# A two-helix minibinder against a chickpea ATS3B-like protein

Our target was embryo-specific protein ATS3B-like isoform X3 from Cicer arietinum, or possibly one domain of it. The site lay across several strands and nearby loops, with aromatic side chains among charged ones.

Target sequence: MKRKKNLDKLNCNYRVAIKTSCLSPLITNDRITLLFGNATRYETVYVENVGGPNSKTRLEPCKTDVLDLEGPCGYNICKVLIYRSRPHNGVRRPNDDRWIVESVTIDDYRKPPITFYYKPNYIIPDDGFGYGPNYCHRD

Starting binder, 68 residues: RKKEEEEFRAMQKMAAKLFRMLLRLRRRMKSGKGMGKKERRMLKRMMRKLRKELNKLFRMLDKMQRRQ

Every structure and outcome here was computed, and none was confirmed by experiment.

At the start, the binder's first helix set F19 against target T33, L35, Y83 and F129, while R26 and K30 formed salt bridges with target E48. On its second helix, F58 lay against target L35, Y42, L81 and F129, and D62 paired with target K79. Each candidate was made from, and compared with, the best design so far, which I'll call the template. Edits always refer to the binder.

## The middle of the interface

The first candidate carried R20I, N55F and L61I, and the predicted verdict was destabilizing for binding. Binder R20 and N55 had hydrogen-bonded to the backbone of target D127 and Y42, which their replacements' side chains cannot do. With no reliable pose, that explanation remained an inference.

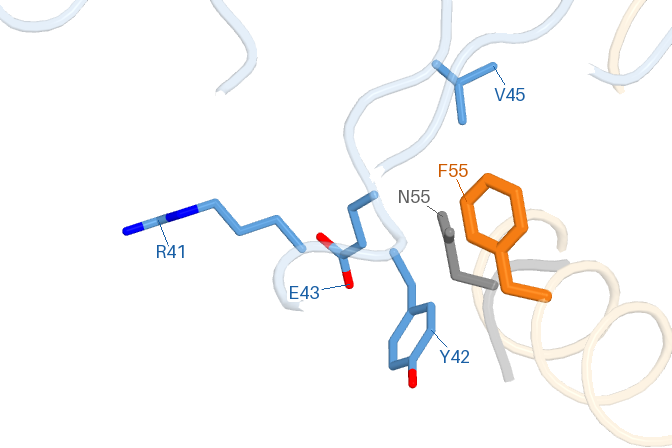
N55F near target R41, Y42, E43 and V45, with the old side chain gray, the new one orange and target residues blue. In every panel, a dashed line is a polar contact in that particular model; the text goes by what most predictions agree on, which may be fewer bonds.

The A16L, F19A, L22V and K63R candidate was predicted to bind far less strongly. It could not be placed with confidence. Alanine would give up most of F19's hydrophobic contact, a plausible cause, though the edits were not separated.

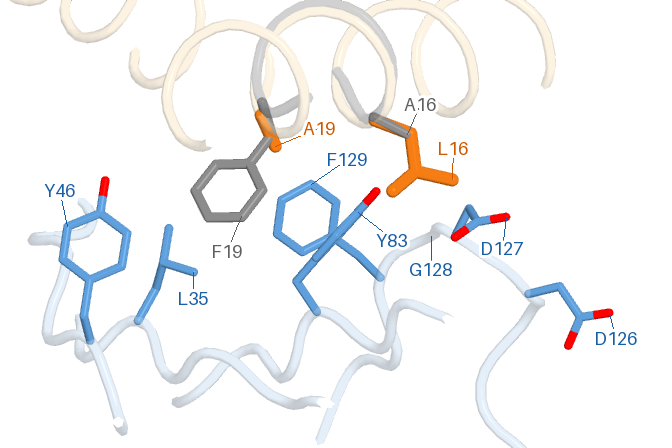
F19A and A16L, laid onto the earlier design's pose, near target L35, Y83 and F129.

A15S, F58R and R59Q together yielded a looser predicted binder. Its position was uncertain, but arginine would bring a charge into the largely hydrophobic patch that F58 had occupied.

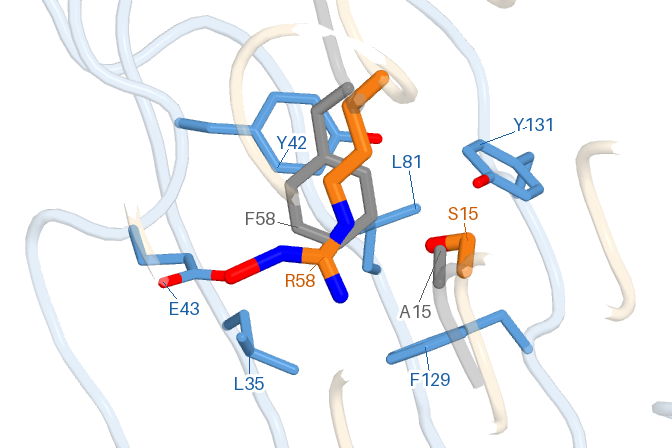
F58R and A15S near target L35, Y42, L81 and F129.

A16I alone was expected to leave the binder about as able to bind. Alanine had grazed target D127, G128 and F129. Isoleucine rested against F129, without a clear benefit, so the template stayed.

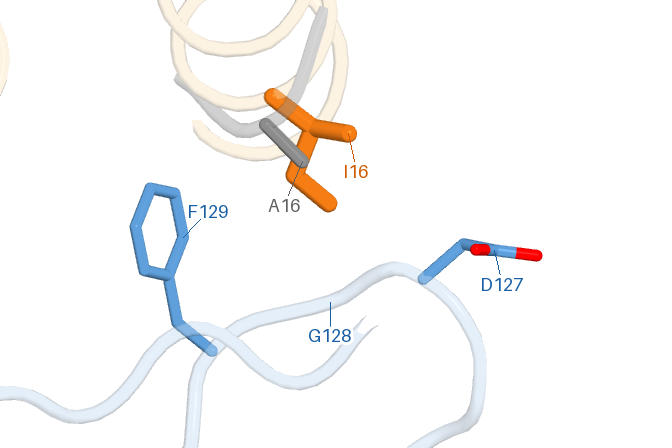
A16I beside target D127, G128 and F129.

With A15V, F58Y, L61F and Q65E, the computed affinity came out behind the template's. No dependable pose emerged. Tyrosine keeps F58's ring, but its hydroxyl may have been awkward near target L35 and L81, or the other edits may have been responsible.

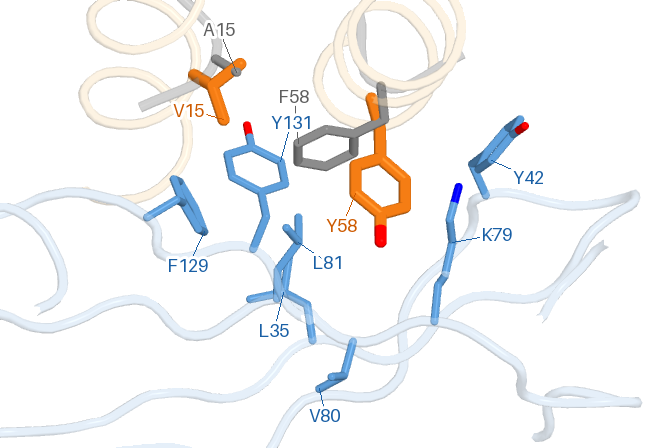
F58Y and A15V near target L35, Y42, L81 and F129.

For A16L, D62T and Q65F, the modelled verdict was strongly destabilizing for binding. Threonine could not preserve D62's salt bridge to target K79, although the unresolved pose left the cause open.

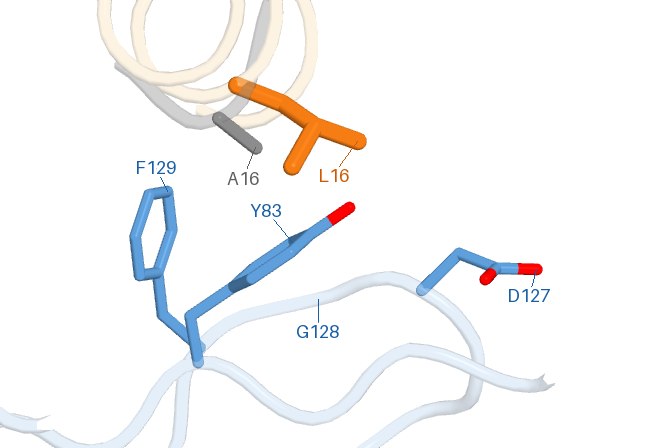
A16L near target Y83, D127, G128 and F129.

The A15S, A16K, F19I and F58D candidate was predicted to bind much less strongly. It too lacked a trustworthy placement. Both central phenylalanines were gone, and I would suspect the cost of burying aspartate at position 58.

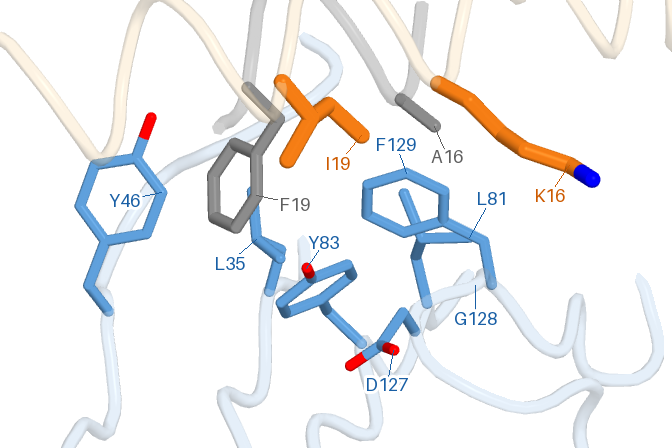
F19I and A16K near target L35, Y83, D127 and F129.

## Around target Y83 and Y131

A15P, R20E, L23A and L61E gave a looser binder in the prediction. Binder E20 hydrogen-bonded to target Y83, where arginine had reached D127, and P15 and E61 settled against target F129 and Y131. However, A23 lost leucine's contact with Y83, and binder K30 lost its salt bridge. Those losses, or proline straining the helix, may have outweighed the gains.

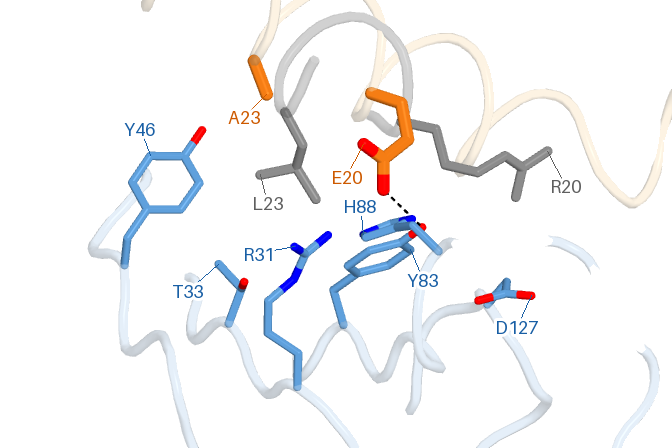
R20E and L23A near target T33, Y46, Y83 and D127.

F19L, R51K and Q65M were expected to leave the binder better able to bind. Binder L19 kept target L35, Y83 and F129 but let go of T33. K51 reached target E43, which arginine had not held, and M65 lay against Y131, which glutamine had only brushed. Flexible, nonpolar methionine suits an aromatic ring, but no edit could be credited alone. All three entered the template.

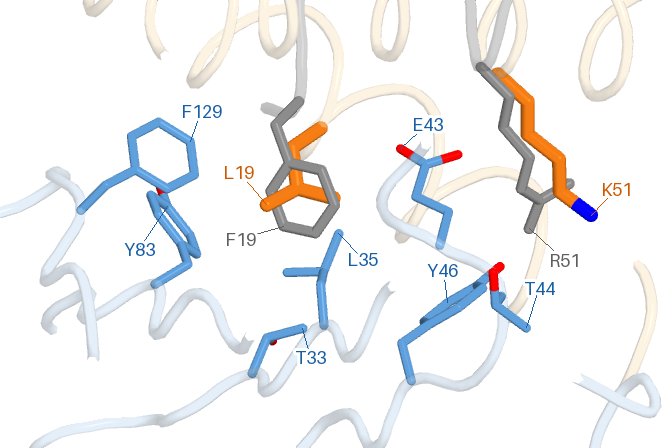
F19L and R51K near target L35, E43, Y83 and F129.

## The polar rim

With A16G, K51P and N55L, predicted affinity fell far behind the new template's. The pose was uncertain. Glycine and proline both tend to destabilize helices, and leucine could not make N55's hydrogen bond to the target Y42 backbone.

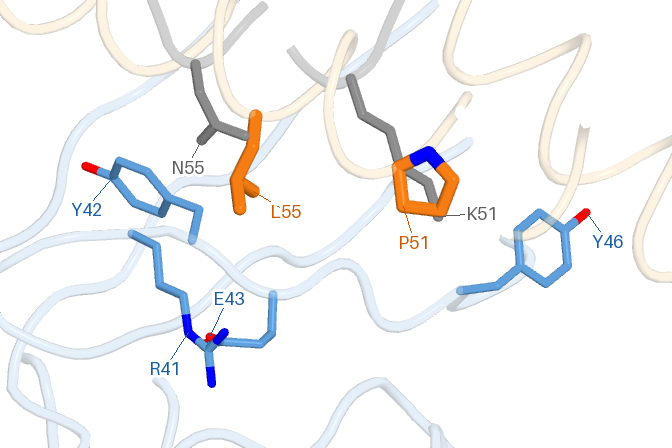
N55L and K51P near target R41, Y42, E43 and Y46.

Q12H, A15F, R27L and D62H were computed to be strongly destabilizing for binding. No convincing placement was found. Phenylalanine may have been too bulky where A15 met target F129, and histidine removed the negative charge facing target K79.

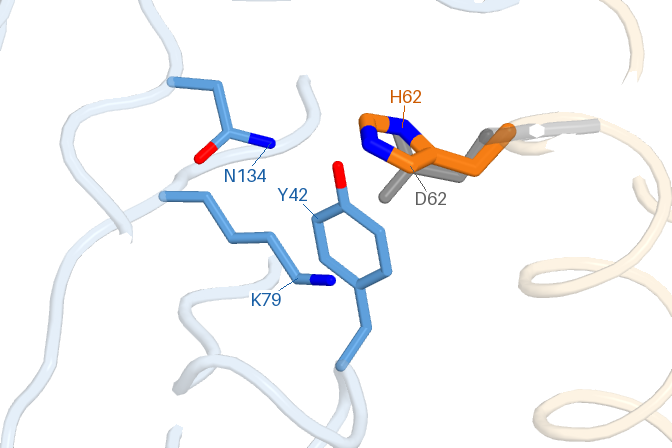
D62H, laid onto the earlier design's pose, near target Y42, K79 and N134.

With D62N by itself, the candidate was expected to bind less strongly. Asparagine is about the size of aspartate but neutral, and it exchanged the salt bridge to target K79 for hydrogen bonds to Y42 and N134. Binder R66 also came near target R138, a like charge, and K30 lost target E48. This suggested that the charge at position 62 mattered.

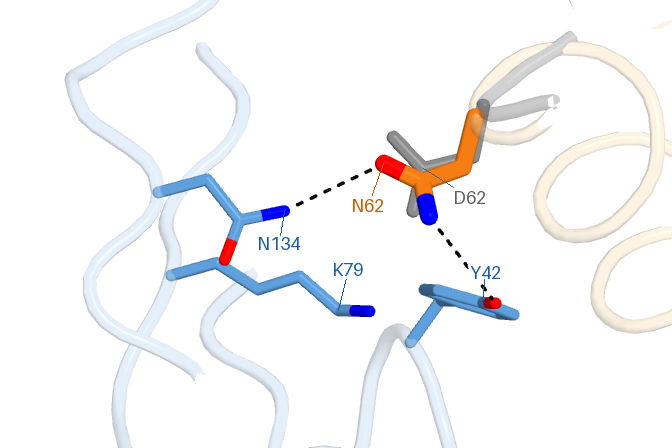
D62N beside target Y42, K79 and N134.

L22I, L23D, L54F and L61T yielded a far looser predicted binder. Binder D23 traded leucine's contacts with target T33 and E48 for a salt bridge to R31, while F54 moved from target E43 to L35 and F129. I22 and T61 made only glancing contact. An acid near E48 may have been costly, but the new contacts did not explain so large a drop.

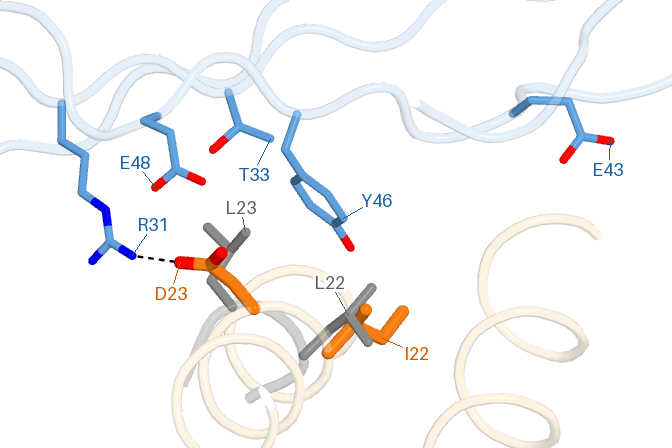
L23D and L22I near target R31, T33, Y46 and E48.

## Target F129 and its surroundings

A16I, tried on the current template, was predicted to leave the binder better able to bind, and it was carried forward. Alanine had touched target F129, and isoleucine reached Y83 as well. Binder Q12 gained contact with target F129 and a hydrogen bond to Y131, although K30's salt bridge went. The same edit had earlier been predicted to be neutral, so perhaps the smaller L19, one turn away, had made room.

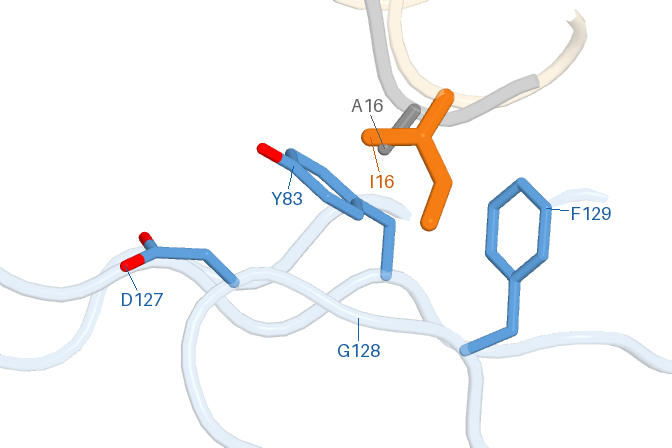
A16I beside target Y83, D127, G128 and F129.

For L54I, the modelled affinity came out far behind. Leucine had only skimmed target Y46 and isoleucine held no lasting contact, so the local change explained little. Yet binder Q12 and A15 both came away from target F129. Branching close to the backbone may have disturbed how the helices sat together.

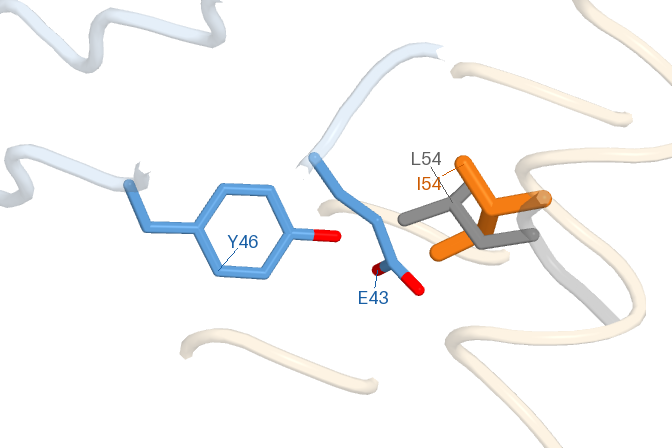
L54I near target E43 and Y46.

For Q12E, R20Q, R28M and K52R, the predicted verdict was stabilizing for binding, and all four joined the template. Binder E12 kept glutamine's contacts with target F129 and Y131. Q20 retained the hydrogen bond to target Y83 but gave up the salt bridge arginine had by then formed with D127. Positions 28 and 52 stayed clear of the target, so the contacts did not account for the gain.

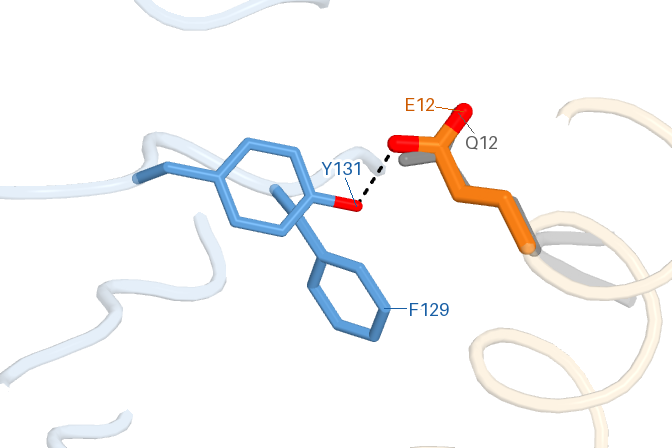
Q12E beside target F129 and Y131.

The F58P candidate was computed to bind far less strongly. Of phenylalanine's partners, target L35, Y42, L81 and F129, proline kept only Y42, and binder L23 and R26 slipped off target Y46. Both the missing ring and a distorted helix could have contributed.

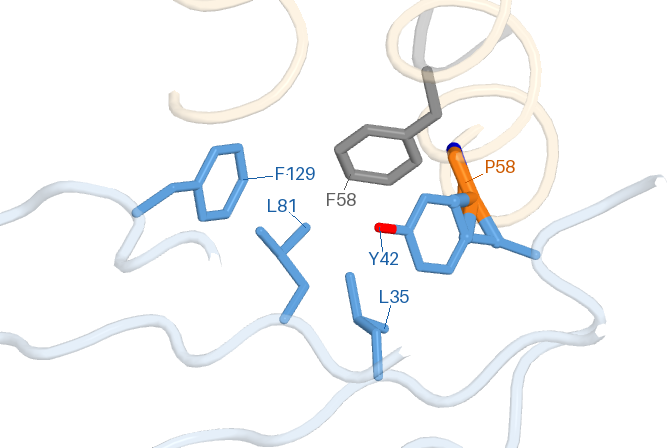
F58P near target L35, Y42, L81 and F129.

L19F, L23N and L61F produced a much looser binder in the model. The restored F19 added target T33, L35 and T44 to leucine's contacts, and F61 leaned on Y131. But N23 replaced hydrophobic contact with target T33, Y46 and Y83 by a hydrogen bond to Y46, and binder E12 and A15 lost F129. The larger rings may have displaced the first helix.

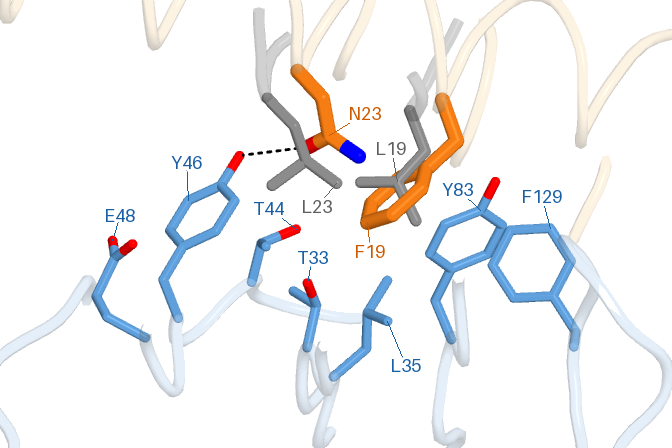
L19F and L23N near target T33, L35, Y46, Y83 and F129.

## The whole interface

The best design overall was the sixteenth candidate, carrying Q12E, A16I, F19L, R20Q, R28M, R51K, K52R and Q65M. It was predicted to bind far better than the start, with a confidently modelled interface.

Final binder: RKKEEEEFRAMEKMAIKLLQMLLRLRRMMKSGKGMGKKERRMLKRMMRKLKRELNKLFRMLDKMMRRQ

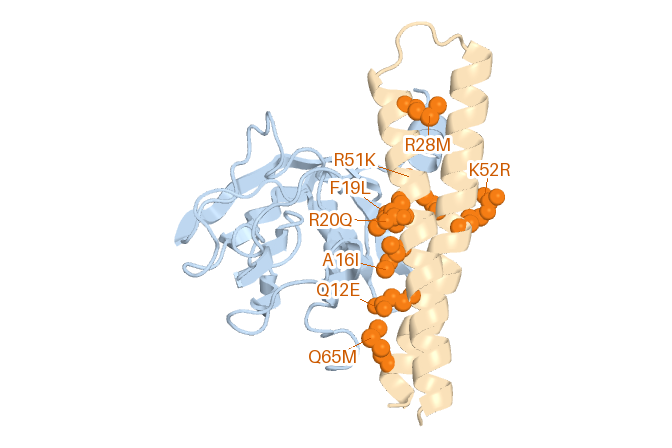
The final complex, with the target pale blue, the binder pale orange and side chains that differ from the start as orange spheres.

So what did this target want? The predictions favored hydrophobic side chains fitted to its aromatic surface. On the binder's first helix, that meant small A15 and branched I16 against target F129, L19 against Y83 and F129, and L23 against T33, Y46 and Y83. On the second, it meant F58 over target L35, Y42, L81 and F129, with M65 on Y131 and leucine retained at 54.

Around that core, they favored a negative charge at binder position 62 for target K79. The best design also kept R26 paired with target E48, and hydrogen bonds from binder E12, Q20, N55 and R66 to target Y131, Y83, the Y42 backbone and H137, respectively.

The clearest edits to avoid were F58P, L54I and D62N, each tested alone. Other replacements for F58, small or polar residues at 23, and helix-breaking residues also fared poorly in the predictions, though only alongside other edits.